Changing a designed minibinder step by step against a PIN-family toxin component

The target is a bacterial protein annotated as the putative toxin component, PIN family, of a toxin-antitoxin system.

Target sequence: MPKQKPSKVIIDTNLWISFLIGKELQNLKDLIVTEKIQLISTEQLISELRIVVNRPKLQKYFDKEKVTELISLLNIVSEKVKIKKIESICRDPKDDFLLALSKQSKANYLVTGDKDLLEIKIYGRTEIITVKKFIVKIN
Starting binder sequence: MSEVERALRIFVRAIARLMKRFERKAREKGGSYSEALREFRREAGEALYVFGRAAYKRLSRKVRRLFVELYEAIMFGDDDAREKFEELRREV

In silico complex, binder last:
Amino acid sequence: MPKQKPSKVIIDTNLWISFLIGKELQNLKDLIVTEKIQLISTEQLISELRIVVNRPKLQKYFDKEKVTELISLLNIVSEKVKIKKIESICRDPKDDFLLALSKQSKANYLVTGDKDLLEIKIYGRTEIITVKKFIVKIN
Amino acid sequence: MSEVERALRIFVRAIARLMKRFERKAREKGGSYSEALREFRREAGEALYVFGRAAYKRLSRKVRRLFVELYEAIMFGDDDAREKFEELRREV
């Protein structure tokens, strides 16, 4: 099989909960290990994910210790990007952060459930898509 | 020898020592297997994380895959950690 560069992917923090609870987690791990995708992260996104998974309301849905180690593994395997400049484009500053990350990382995909981001459709080279569309496109 | 190759050798030696200690403690009569495993995972987990954060992207594709498999065997218990470790060691 000819060698192909992995698609650079940003996954919105809110979607990580769905991945951690749902069936997509193993599929995502396979995509990373086979280098079909390269996850893009920042210290901020990793920190936010650690906070979210420690919320008491969520502890009944997953094994906290396994999820914490999974986040550590994801932090090891992801490409870390420092955001230098954030432009004020959206109402929600988090959306501006994700757009800035997309631009500076040259991400191919930003995977999100946020309707405001999805309405943009394409930002620079980045396609903004749902999880369902992402799974279809990358498989 | 490159910096990443040296780091990999140091990492492999660290895991070898920790795994040998864990195996010894796990066999001790009257000892607690779960306590030995917890101590092993704490120490090995630190070594895995420090090495991985520093070196993962500079490893070959094969070694990256073996590292992830070893990480999962040690921290999640899905596979035989000794077997996965020996696979990685053969690449050093």
């Amino acid at each position: 099989m000819p060698k192909q560069k992995p698609s650079k992917v940003i996954i919105d923090t809110n979607l990580w909960i769905s991945f951690l609870i749902g069936k997509e987690l193993q599929n995502l791990k396979d995509l990373i290990v086979t280098e079909k995708i390269q996850l893009i992260s920042t210290e901020q996104l990793i920190s936010e994910l650690r906070i979210v998974v420690n919320r008491p309301k969520l502890q009944k849905y997953f094994d906290k210790e396994k999820v914490t180690e999974l986040i550590s593994l994801l932090n090891i395997v992801s490409e870390k990007v420092k955001i230098k400049k954030i432009e004020s484009i959206c109402r929600d500053p988090k959306d501006d952060f994700l757009l800035a990350l997309s631009k500076q990382s040259k991400a191919n995909y930003l995977v999100t459930g946020d309707k405001d981001l999805l309405e943009i459709k394409i930002y620079g080279r980045t396609e903004i898509i749902t999880v369902k569309k992402f799974i279809v496109k990358i498989n | 020898m490159s910096e990443v190759e040296r780091a990999l050798r140091i990492f492999v030696r660290a895991i070898a020592r920790l795994m040998k200690r864990f195996e010894r403690k796990a066999r001790e009569k009257g000892g607690s297997y779960s306590e030995a495993l917890r101590e092993f995972r704490r120490e090995a987990g630190e070594a895995l994380y420090v090495f991985g954060r520093a070196a993962y992207k500079r490893l070959s594709r094969k070694v990256r895959r073996l590292f992830v498999e070893l990480y999962e065997a040690i921290m999640f218990g899905d596979d035989d950690a000794r077997e996965k470790f020996e696979e990685l060691r053969r690449e050093v």

Everything here is computed, not measured: the structures are models, and each change in binding reflects how a structure prediction model rates the interface of that variant.

The first step makes two changes in the binder's helix 1, Ile10 to Ala and Arg21 to Glu. Neither original side chain holds a steady contact with the target. The complex formed by the target and the binder bearing both changes is likely tighter than with the starting design, so the pair is carried forward as the incumbent. Ala10 and Glu21 do not touch the target either, so the contacts do not explain the predicted gain. An effect on the binder's own fold is possible, and the two changes cannot be told apart.

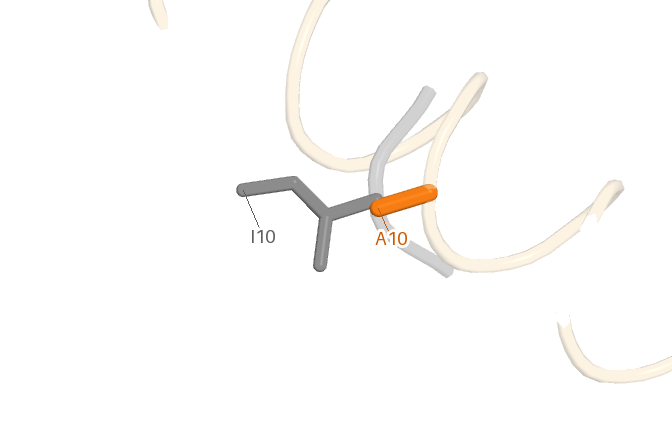
Close-up of Ile10 to Ala, with the old side chain in gray and the new one in orange; no target residue, which would be blue, is close enough to be drawn. In every panel, a dashed line is a polar contact in that particular model; the text counts only contacts that most of the models share.

The second step changes Val68 to Tyr in helix 3. Val68 is a small, greasy side chain resting against the target's Val33. Against the incumbent, Tyr68 likely loses on predicted binding, and by a wide margin, so the incumbent stays. The model no longer settles on a placement for the binder, which leaves no new contacts to read. The probable reason is size: a tyrosine is much bulkier than the valine it replaces and may not fit the same space.

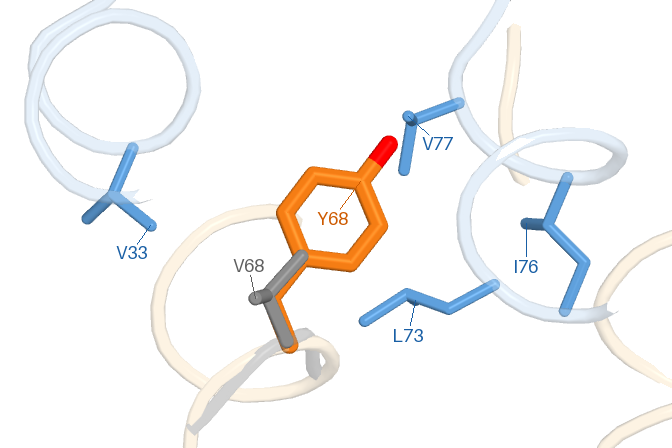
Close-up of Val68 to Tyr, laid onto the earlier design's pose, with target residues Val33, Leu73, Ile76 and Val77.

Next comes Tyr49 to Ala in helix 2. Tyr49 lies against the target's Ser72 and Ile76 and hydrogen-bonds to Asn75. The Ala49 variant is predicted to bind less well than the incumbent, and the change is dropped. Ala49 makes only slight contact with Ser72 and Ile76, and the hydrogen bond is gone. Nearby, the binder's Arg53 also loses its contact with Ile76. Alanine has neither the ring nor the hydroxyl of tyrosine, which probably accounts for the loss.

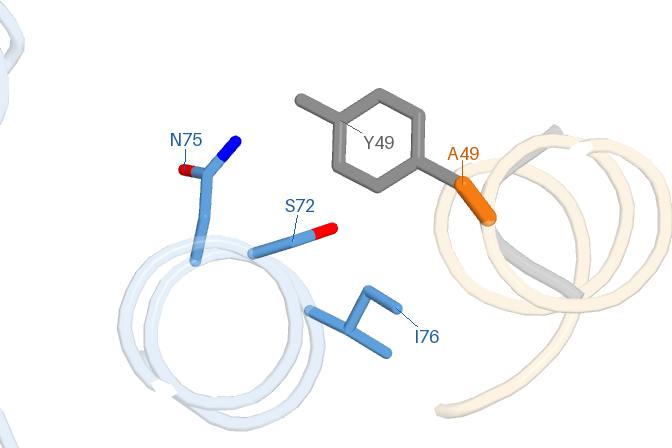
Close-up of Tyr49 to Ala, with target residues Ser72, Asn75 and Ile76.

The fourth step changes the neighboring Leu48 to Trp. Leu48 sits at the margin of the interface, with only a light touch on the target's Ile76. The complex formed by the target and the binder bearing Trp48 is likely much looser than with the incumbent, which remains in place. The model finds no dependable pose for this variant. A plausible reason is bulk, since the large indole needs room at a position where leucine only grazes the target.

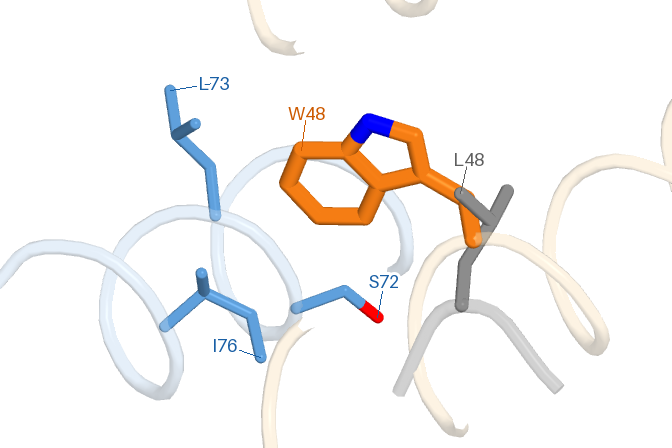
Close-up of Leu48 to Trp, with target residues Ser72, Leu73 and Ile76.

The fifth step takes a single hydroxyl off the binder, changing Tyr71 to Phe in helix 3. Tyr71 hydrogen-bonds to the target's Glu69, at both its side chain and its backbone, while its ring rests on Leu73 and Ile76. Against the incumbent, Phe71 likely loses on predicted binding, again heavily, and is not kept. The binder's placement becomes uncertain. Phenylalanine keeps the ring but cannot make those hydrogen bonds, so the missing hydroxyl is the likely cause.

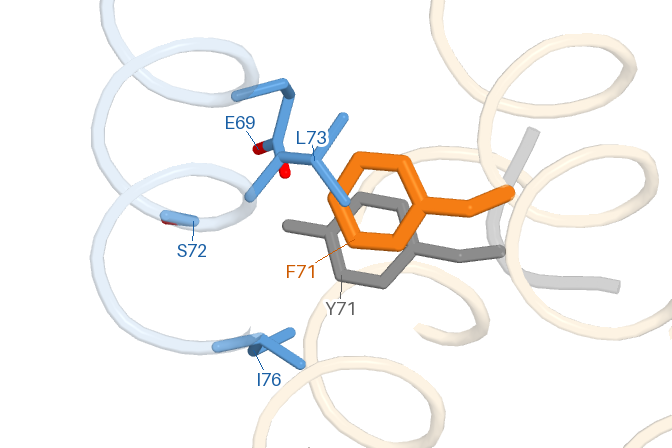
Close-up of Tyr71 to Phe, with target residues Glu69, Ser72, Leu73 and Ile76.

The sixth step makes two changes in helix 2, Arg53 to Tyr and Lys57 to Tyr. Arg53 lies along the target's Asn75 and Ile76, but its positive charge is close to that of the target's Lys80. Lys57 hydrogen-bonds to the backbone of Ser78 and covers part of Glu79. The double variant is predicted to bind far less well than the incumbent, and both changes are set aside. No reliable pose emerges. Two basic side chains give way to two bulky aromatic ones, and this step cannot say which replacement does the harm.

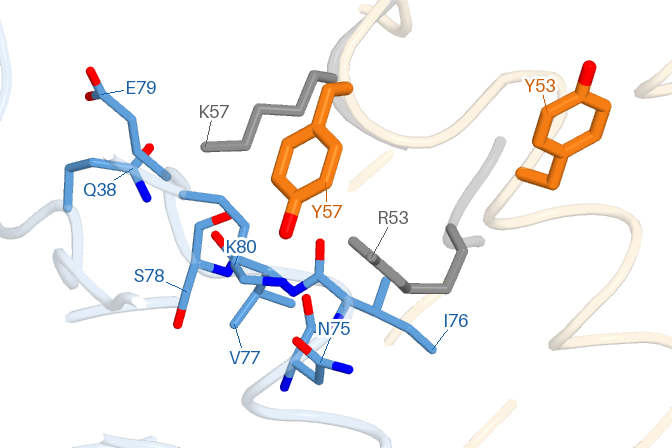
Close-up of Arg53 to Tyr and Lys57 to Tyr, laid onto the earlier design's pose, with target residues Gln38, Asn75, Ile76, Val77, Ser78, Glu79 and Lys80.

The seventh step returns to helix 3 with Tyr71 to Asp and Met75 to Lys. Tyr71 has the Glu69 hydrogen bonds and ring contacts already described, and Met75 also lies against the target's Glu69. The complex formed by the target and the binder bearing these two changes is likely much looser than with the incumbent, which is retained. Once more the modelled pose cannot be trusted. Aspartate would bring a negative charge toward the negative Glu69 and give up the aromatic ring, a likely problem, though the part played by Lys75 is not isolated.

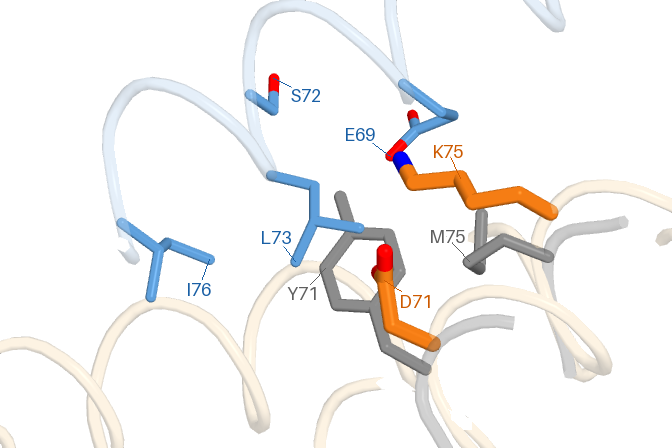
Close-up of Tyr71 to Asp and Met75 to Lys, laid onto the earlier design's pose, with target residues Glu69, Ser72, Leu73 and Ile76.

The eighth step changes position 57 alone, Lys57 to Leu. The lysine is the one that hydrogen-bonds to the backbone of the target's Ser78 and lies on Glu79. Against the incumbent, Leu57 likely loses on predicted binding by a large amount, and Lys57 stays. The model gives no firm placement. Leucine can neither hydrogen-bond nor offer a positive charge near Glu79, which is the probable reason.

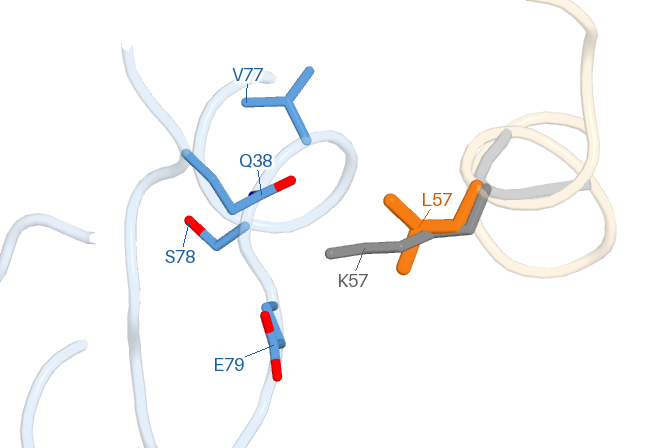
Close-up of Lys57 to Leu, laid onto the earlier design's pose, with target residues Gln38, Val77, Ser78 and Glu79.

The ninth step pairs Tyr56 to Leu, in helix 2, with Met75 to Leu, in helix 3. Tyr56 covers the target's Ile76 and Val77, and Met75 rests on Glu69. The double variant is predicted to bind far less well than the incumbent, so neither change is adopted. The pose is again unsettled. Leucine is greasy, like the surface that Tyr56 covers, but it lacks the broad aromatic ring. That may matter here, although the two changes are not separated.

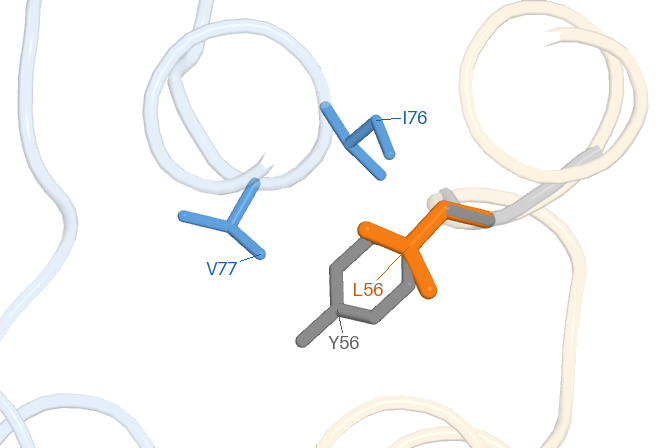
Close-up of Tyr56 to Leu, laid onto the earlier design's pose, with target residues Ile76 and Val77.

The tenth step changes Arg64 to Ser in helix 3. Arg64 forms a salt bridge with the target's Glu35. The complex formed by the target and the binder bearing Ser64 is likely much looser than with the incumbent, and the arginine is kept. The variant has no well-defined pose. Serine is short and uncharged, so it cannot replace the salt bridge, and this is the likeliest explanation.

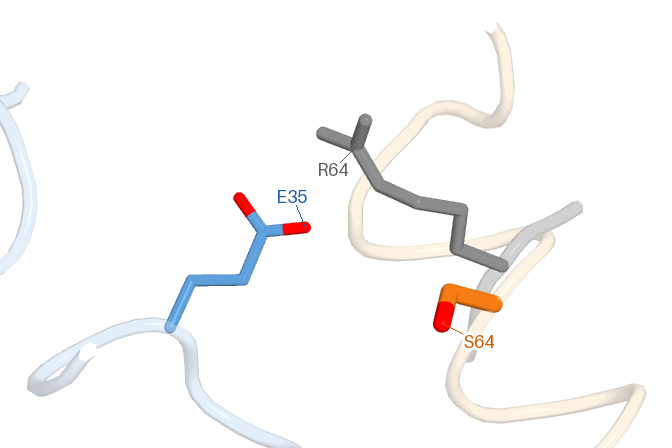
Close-up of Arg64 to Ser, laid onto the earlier design's pose, with target residue Glu35.

The eleventh step comes back to position 53, this time with Arg53 to Met. The arginine still touches the target's Asn75 and Ile76 while holding its charge near Lys80. Against the incumbent, Met53 likely wins on predicted binding, and the variant becomes the new incumbent. Met53 keeps the contacts with Asn75 and Ile76 and no longer sets a positive charge near Lys80. Relief of that repulsion, with the greasy contact preserved, is the probable reason.

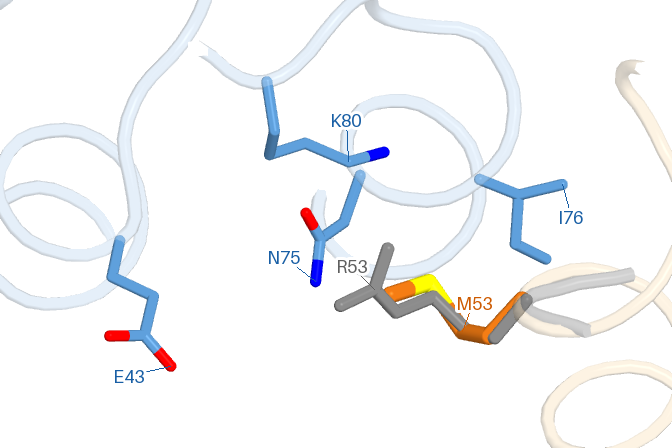
Close-up of Arg53 to Met, with target residues Glu43, Asn75, Ile76 and Lys80.

The twelfth step changes Glu69 of the binder, in helix 3, to Arg. This glutamate has no steady contact with the target. The Arg69 variant is predicted to bind far less well than the incumbent, and it is discarded. Arg69 makes no steady contact either, and the binder's Asp78 even gains a salt bridge with the target's Lys66. The contacts therefore do not explain the drop. Reversing a charge near the target's Lys29 might contribute, but that is only a guess.

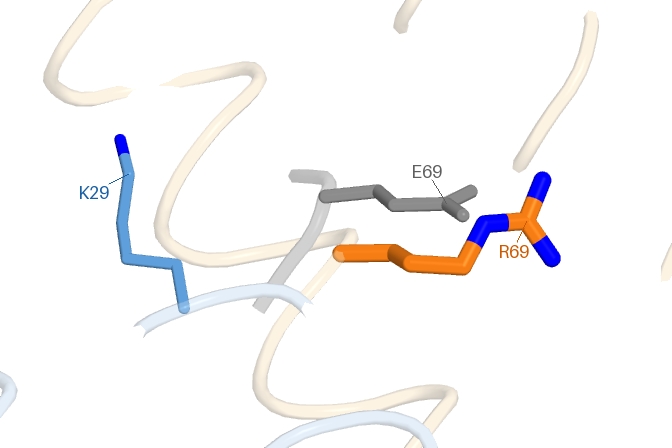
Close-up of the binder's Glu69 to Arg, with target residue Lys29.

The thirteenth step changes Phe76 to Ile near the end of helix 3. The phenylalanine ring reaches the target's Lys66, Glu69 and Leu70. The complex formed by the target and the binder bearing Ile76 is likely looser than with the incumbent, so Phe76 stays. The new isoleucine touches only Lys66, and the binder's Tyr71 loses its hydrogen bond to the backbone of Glu69. The smaller, non-aromatic side chain probably covers too little of this surface.

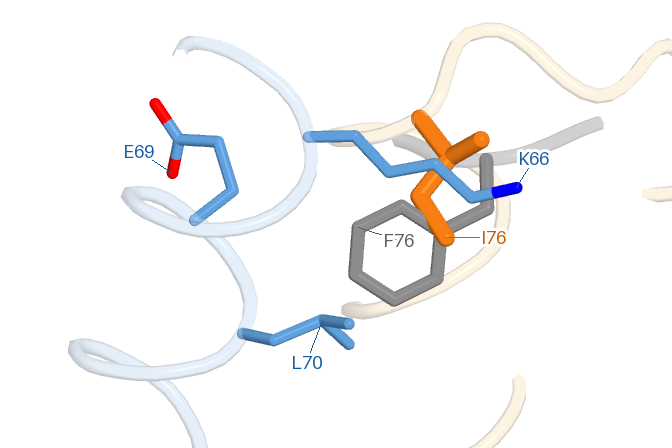
Close-up of the binder's Phe76 to Ile, with target residues Lys66, Glu69 and Leu70.

The fourteenth step changes Ala36 to Thr in helix 2, at a position with no steady target contact. Against the incumbent, Thr36 likely loses on predicted binding and is not carried forward. Thr36 does not reach the target either, and no other contact shifts, so the interface offers no explanation.

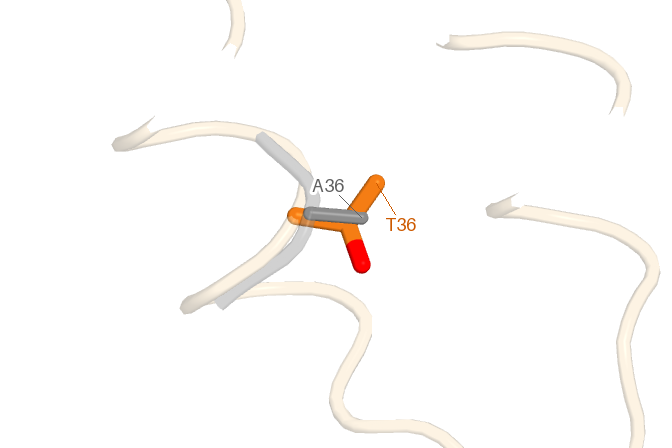
Close-up of Ala36 to Thr; no target residue is close enough to be drawn.

The fifteenth step combines Met53 to His in helix 2 with Glu72 to Trp in helix 3. Met53 covers the target's Asn75 and Ile76, and Glu72 both lies on Lys29 and forms a salt bridge with it. The double variant is predicted to bind on par with the incumbent, which therefore stays. His53 keeps only a faint contact with Ile76, whereas Trp72 spreads over Leu25, Leu28, Lys29 and Leu73. The binder's Asp79 picks up a salt bridge with Lys29, but Tyr49 loses its hydrogen bond to Asn75 and Arg64 its salt bridge with Glu35. Gains and losses may offset each other, though the pairing hides the share of each change.

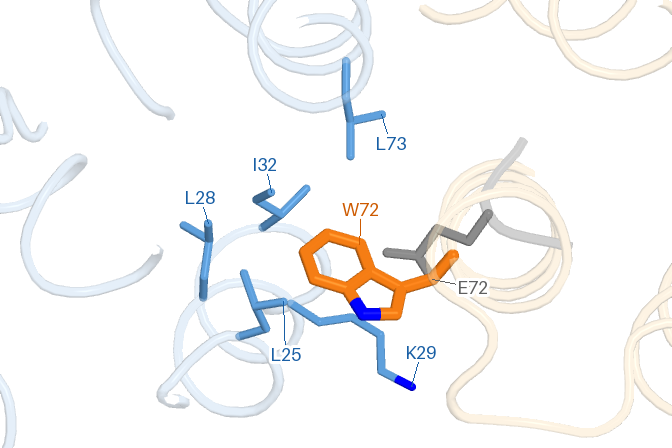
Close-up of Glu72 to Trp, with target residues Leu25, Leu28, Lys29, Ile32 and Leu73.

The sixteenth step changes position 72 alone, Glu72 to Phe, starting from the same contact and salt bridge with the target's Lys29. The complex formed by the target and the binder bearing Phe72 is likely tighter than with the incumbent, and this variant takes over that role. Phe72 lies across Leu25, Lys29 and Leu73. The binder's Asp78 now forms a salt bridge with Lys29, and its Phe76 reaches Leu25, while Tyr49 gives up its hydrogen bond to Asn75. An aromatic ring probably suits the greasy Leu25 and Leu73 better than a charged glutamate does.

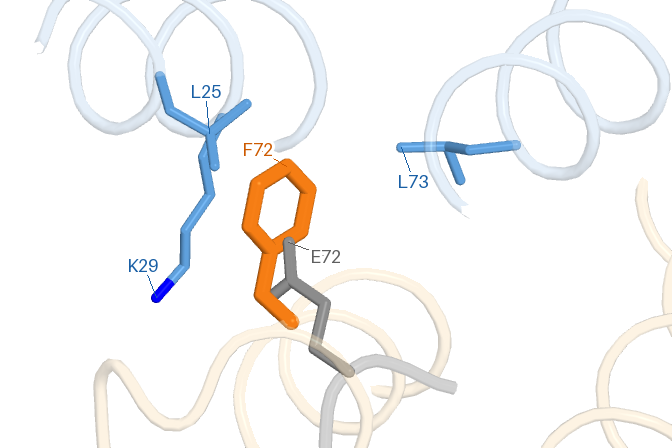
Close-up of Glu72 to Phe, with target residues Leu25, Lys29 and Leu73.

The seventeenth step joins Tyr49 to Leu with Tyr71 to Phe. Tyr49 now touches the target's Ser72 and Ile76, and Tyr71 keeps its hydrogen bonds to Glu69 along with contacts to Glu69 and Leu73. Against the incumbent, the pair likely loses on predicted binding, and both tyrosines remain. Leu49 shifts to Glu69 and Ser72, leaving Ile76. Phe71 still lies on Glu69 and Leu73 and adds Leu70, but its hydrogen bonds are gone, as is the salt bridge between the binder's Arg64 and Glu35. The lost polar contacts probably matter, though neither change can be blamed alone.

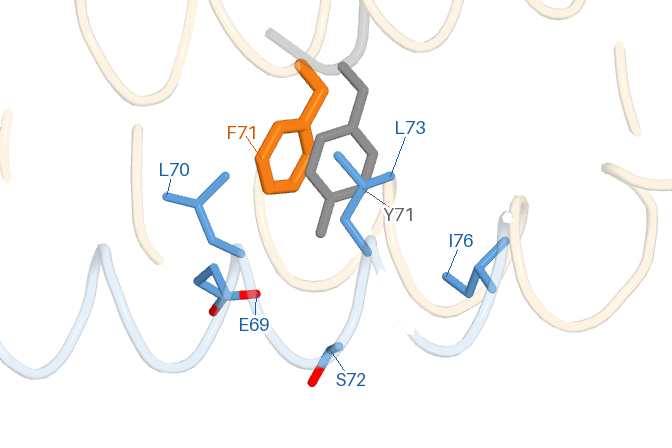
Close-up of Tyr71 to Phe, with target residues Glu69, Leu70, Ser72, Leu73 and Ile76.

The eighteenth step changes Val68 to Leu. The valine now touches both Ile32 and Val33 of the target. The Leu68 variant is predicted to bind on par with the incumbent, and Val68 is kept. Leu68 meets the same two residues, while the binder's Phe67 loses its contact with Ile76. Leucine is only slightly larger than valine and just as greasy, which fits the near-even result.

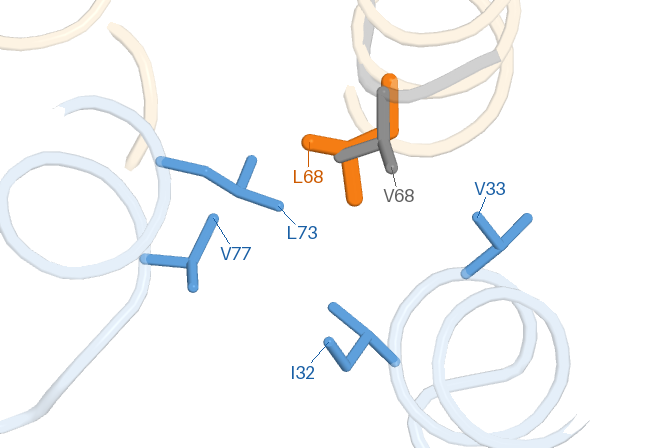
Close-up of Val68 to Leu, with target residues Ile32, Val33, Leu73 and Val77.

The nineteenth step changes Arg65 to Gln in helix 3, where the arginine lies against the target's Val33. The complex formed by the target and the binder bearing Gln65 is likely no different from the incumbent, so Arg65 stays. Gln65 keeps the Val33 contact and adds a hydrogen bond to that residue's backbone, and the binder's Glu69 also comes to rest on Val33. These additions bring no clear predicted benefit, perhaps because the arginine's positive charge is lost in exchange.

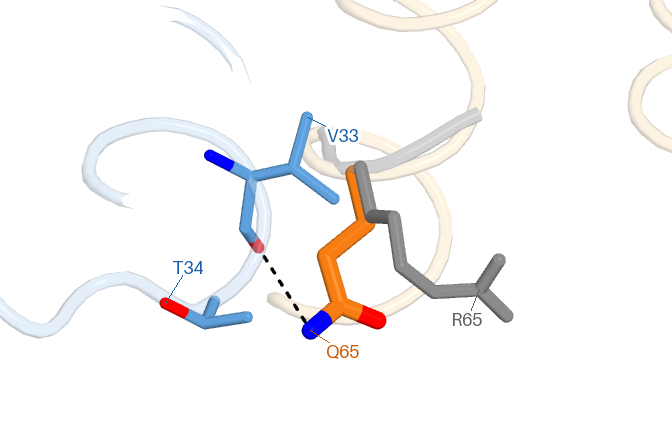
Close-up of Arg65 to Gln, with target residues Val33 and Thr34.

The best design overall is thus the incumbent from the sixteenth step, which carries Ile10 to Ala, Arg21 to Glu, Arg53 to Met and Glu72 to Phe. It is predicted to bind far better than the starting design, and the model places its interface with confidence.

Final binder sequence: MSEVERALRAFVRAIARLMKEFERKAREKGGSYSEALREFRREAGEALYVFGMAAYKRLSRKVRRLFVELYFAIMFGDDDAREKFEELRREV

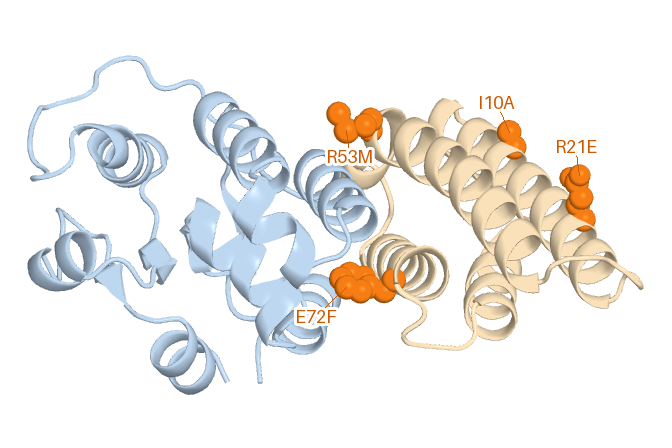
The whole final complex, with the target in pale blue, the binder in pale orange and the side chains that differ from the start as orange spheres.

Taken together, the predictions favor a binder that lays helices 2 and 3 over the target's greasy patch and meets the charges around it. In helix 2, position 49 favors tyrosine over alanine, and position 53 favors an uncharged, flexible methionine that covers Asn75 and Ile76 without crowding Lys80. Lysine suits position 57, beside Ser78 and Glu79. Tyrosine at 56 covers Ile76 and Val77, but its importance is less certain because it was changed only together with Met75.

In helix 3, arginine at 64 answers Glu35, and tyrosine at 71 offers both a ring and a hydroxyl to Glu69 and its surroundings. Position 68 accepts valine or leucine but not tyrosine, and position 65 tolerates arginine or glutamine. Phenylalanine is favored at 72, over Leu25 and Leu73, and at 76, where isoleucine covers less.

The predictions advise against bulky aromatics at 48 and 68, against losing the polar groups at 57, 64 and 71, and against a positive charge at 53, close to Lys80. They also warn that changes at positions without target contact, such as 36 and 69, can still lower the predicted binding for reasons the contacts do not show.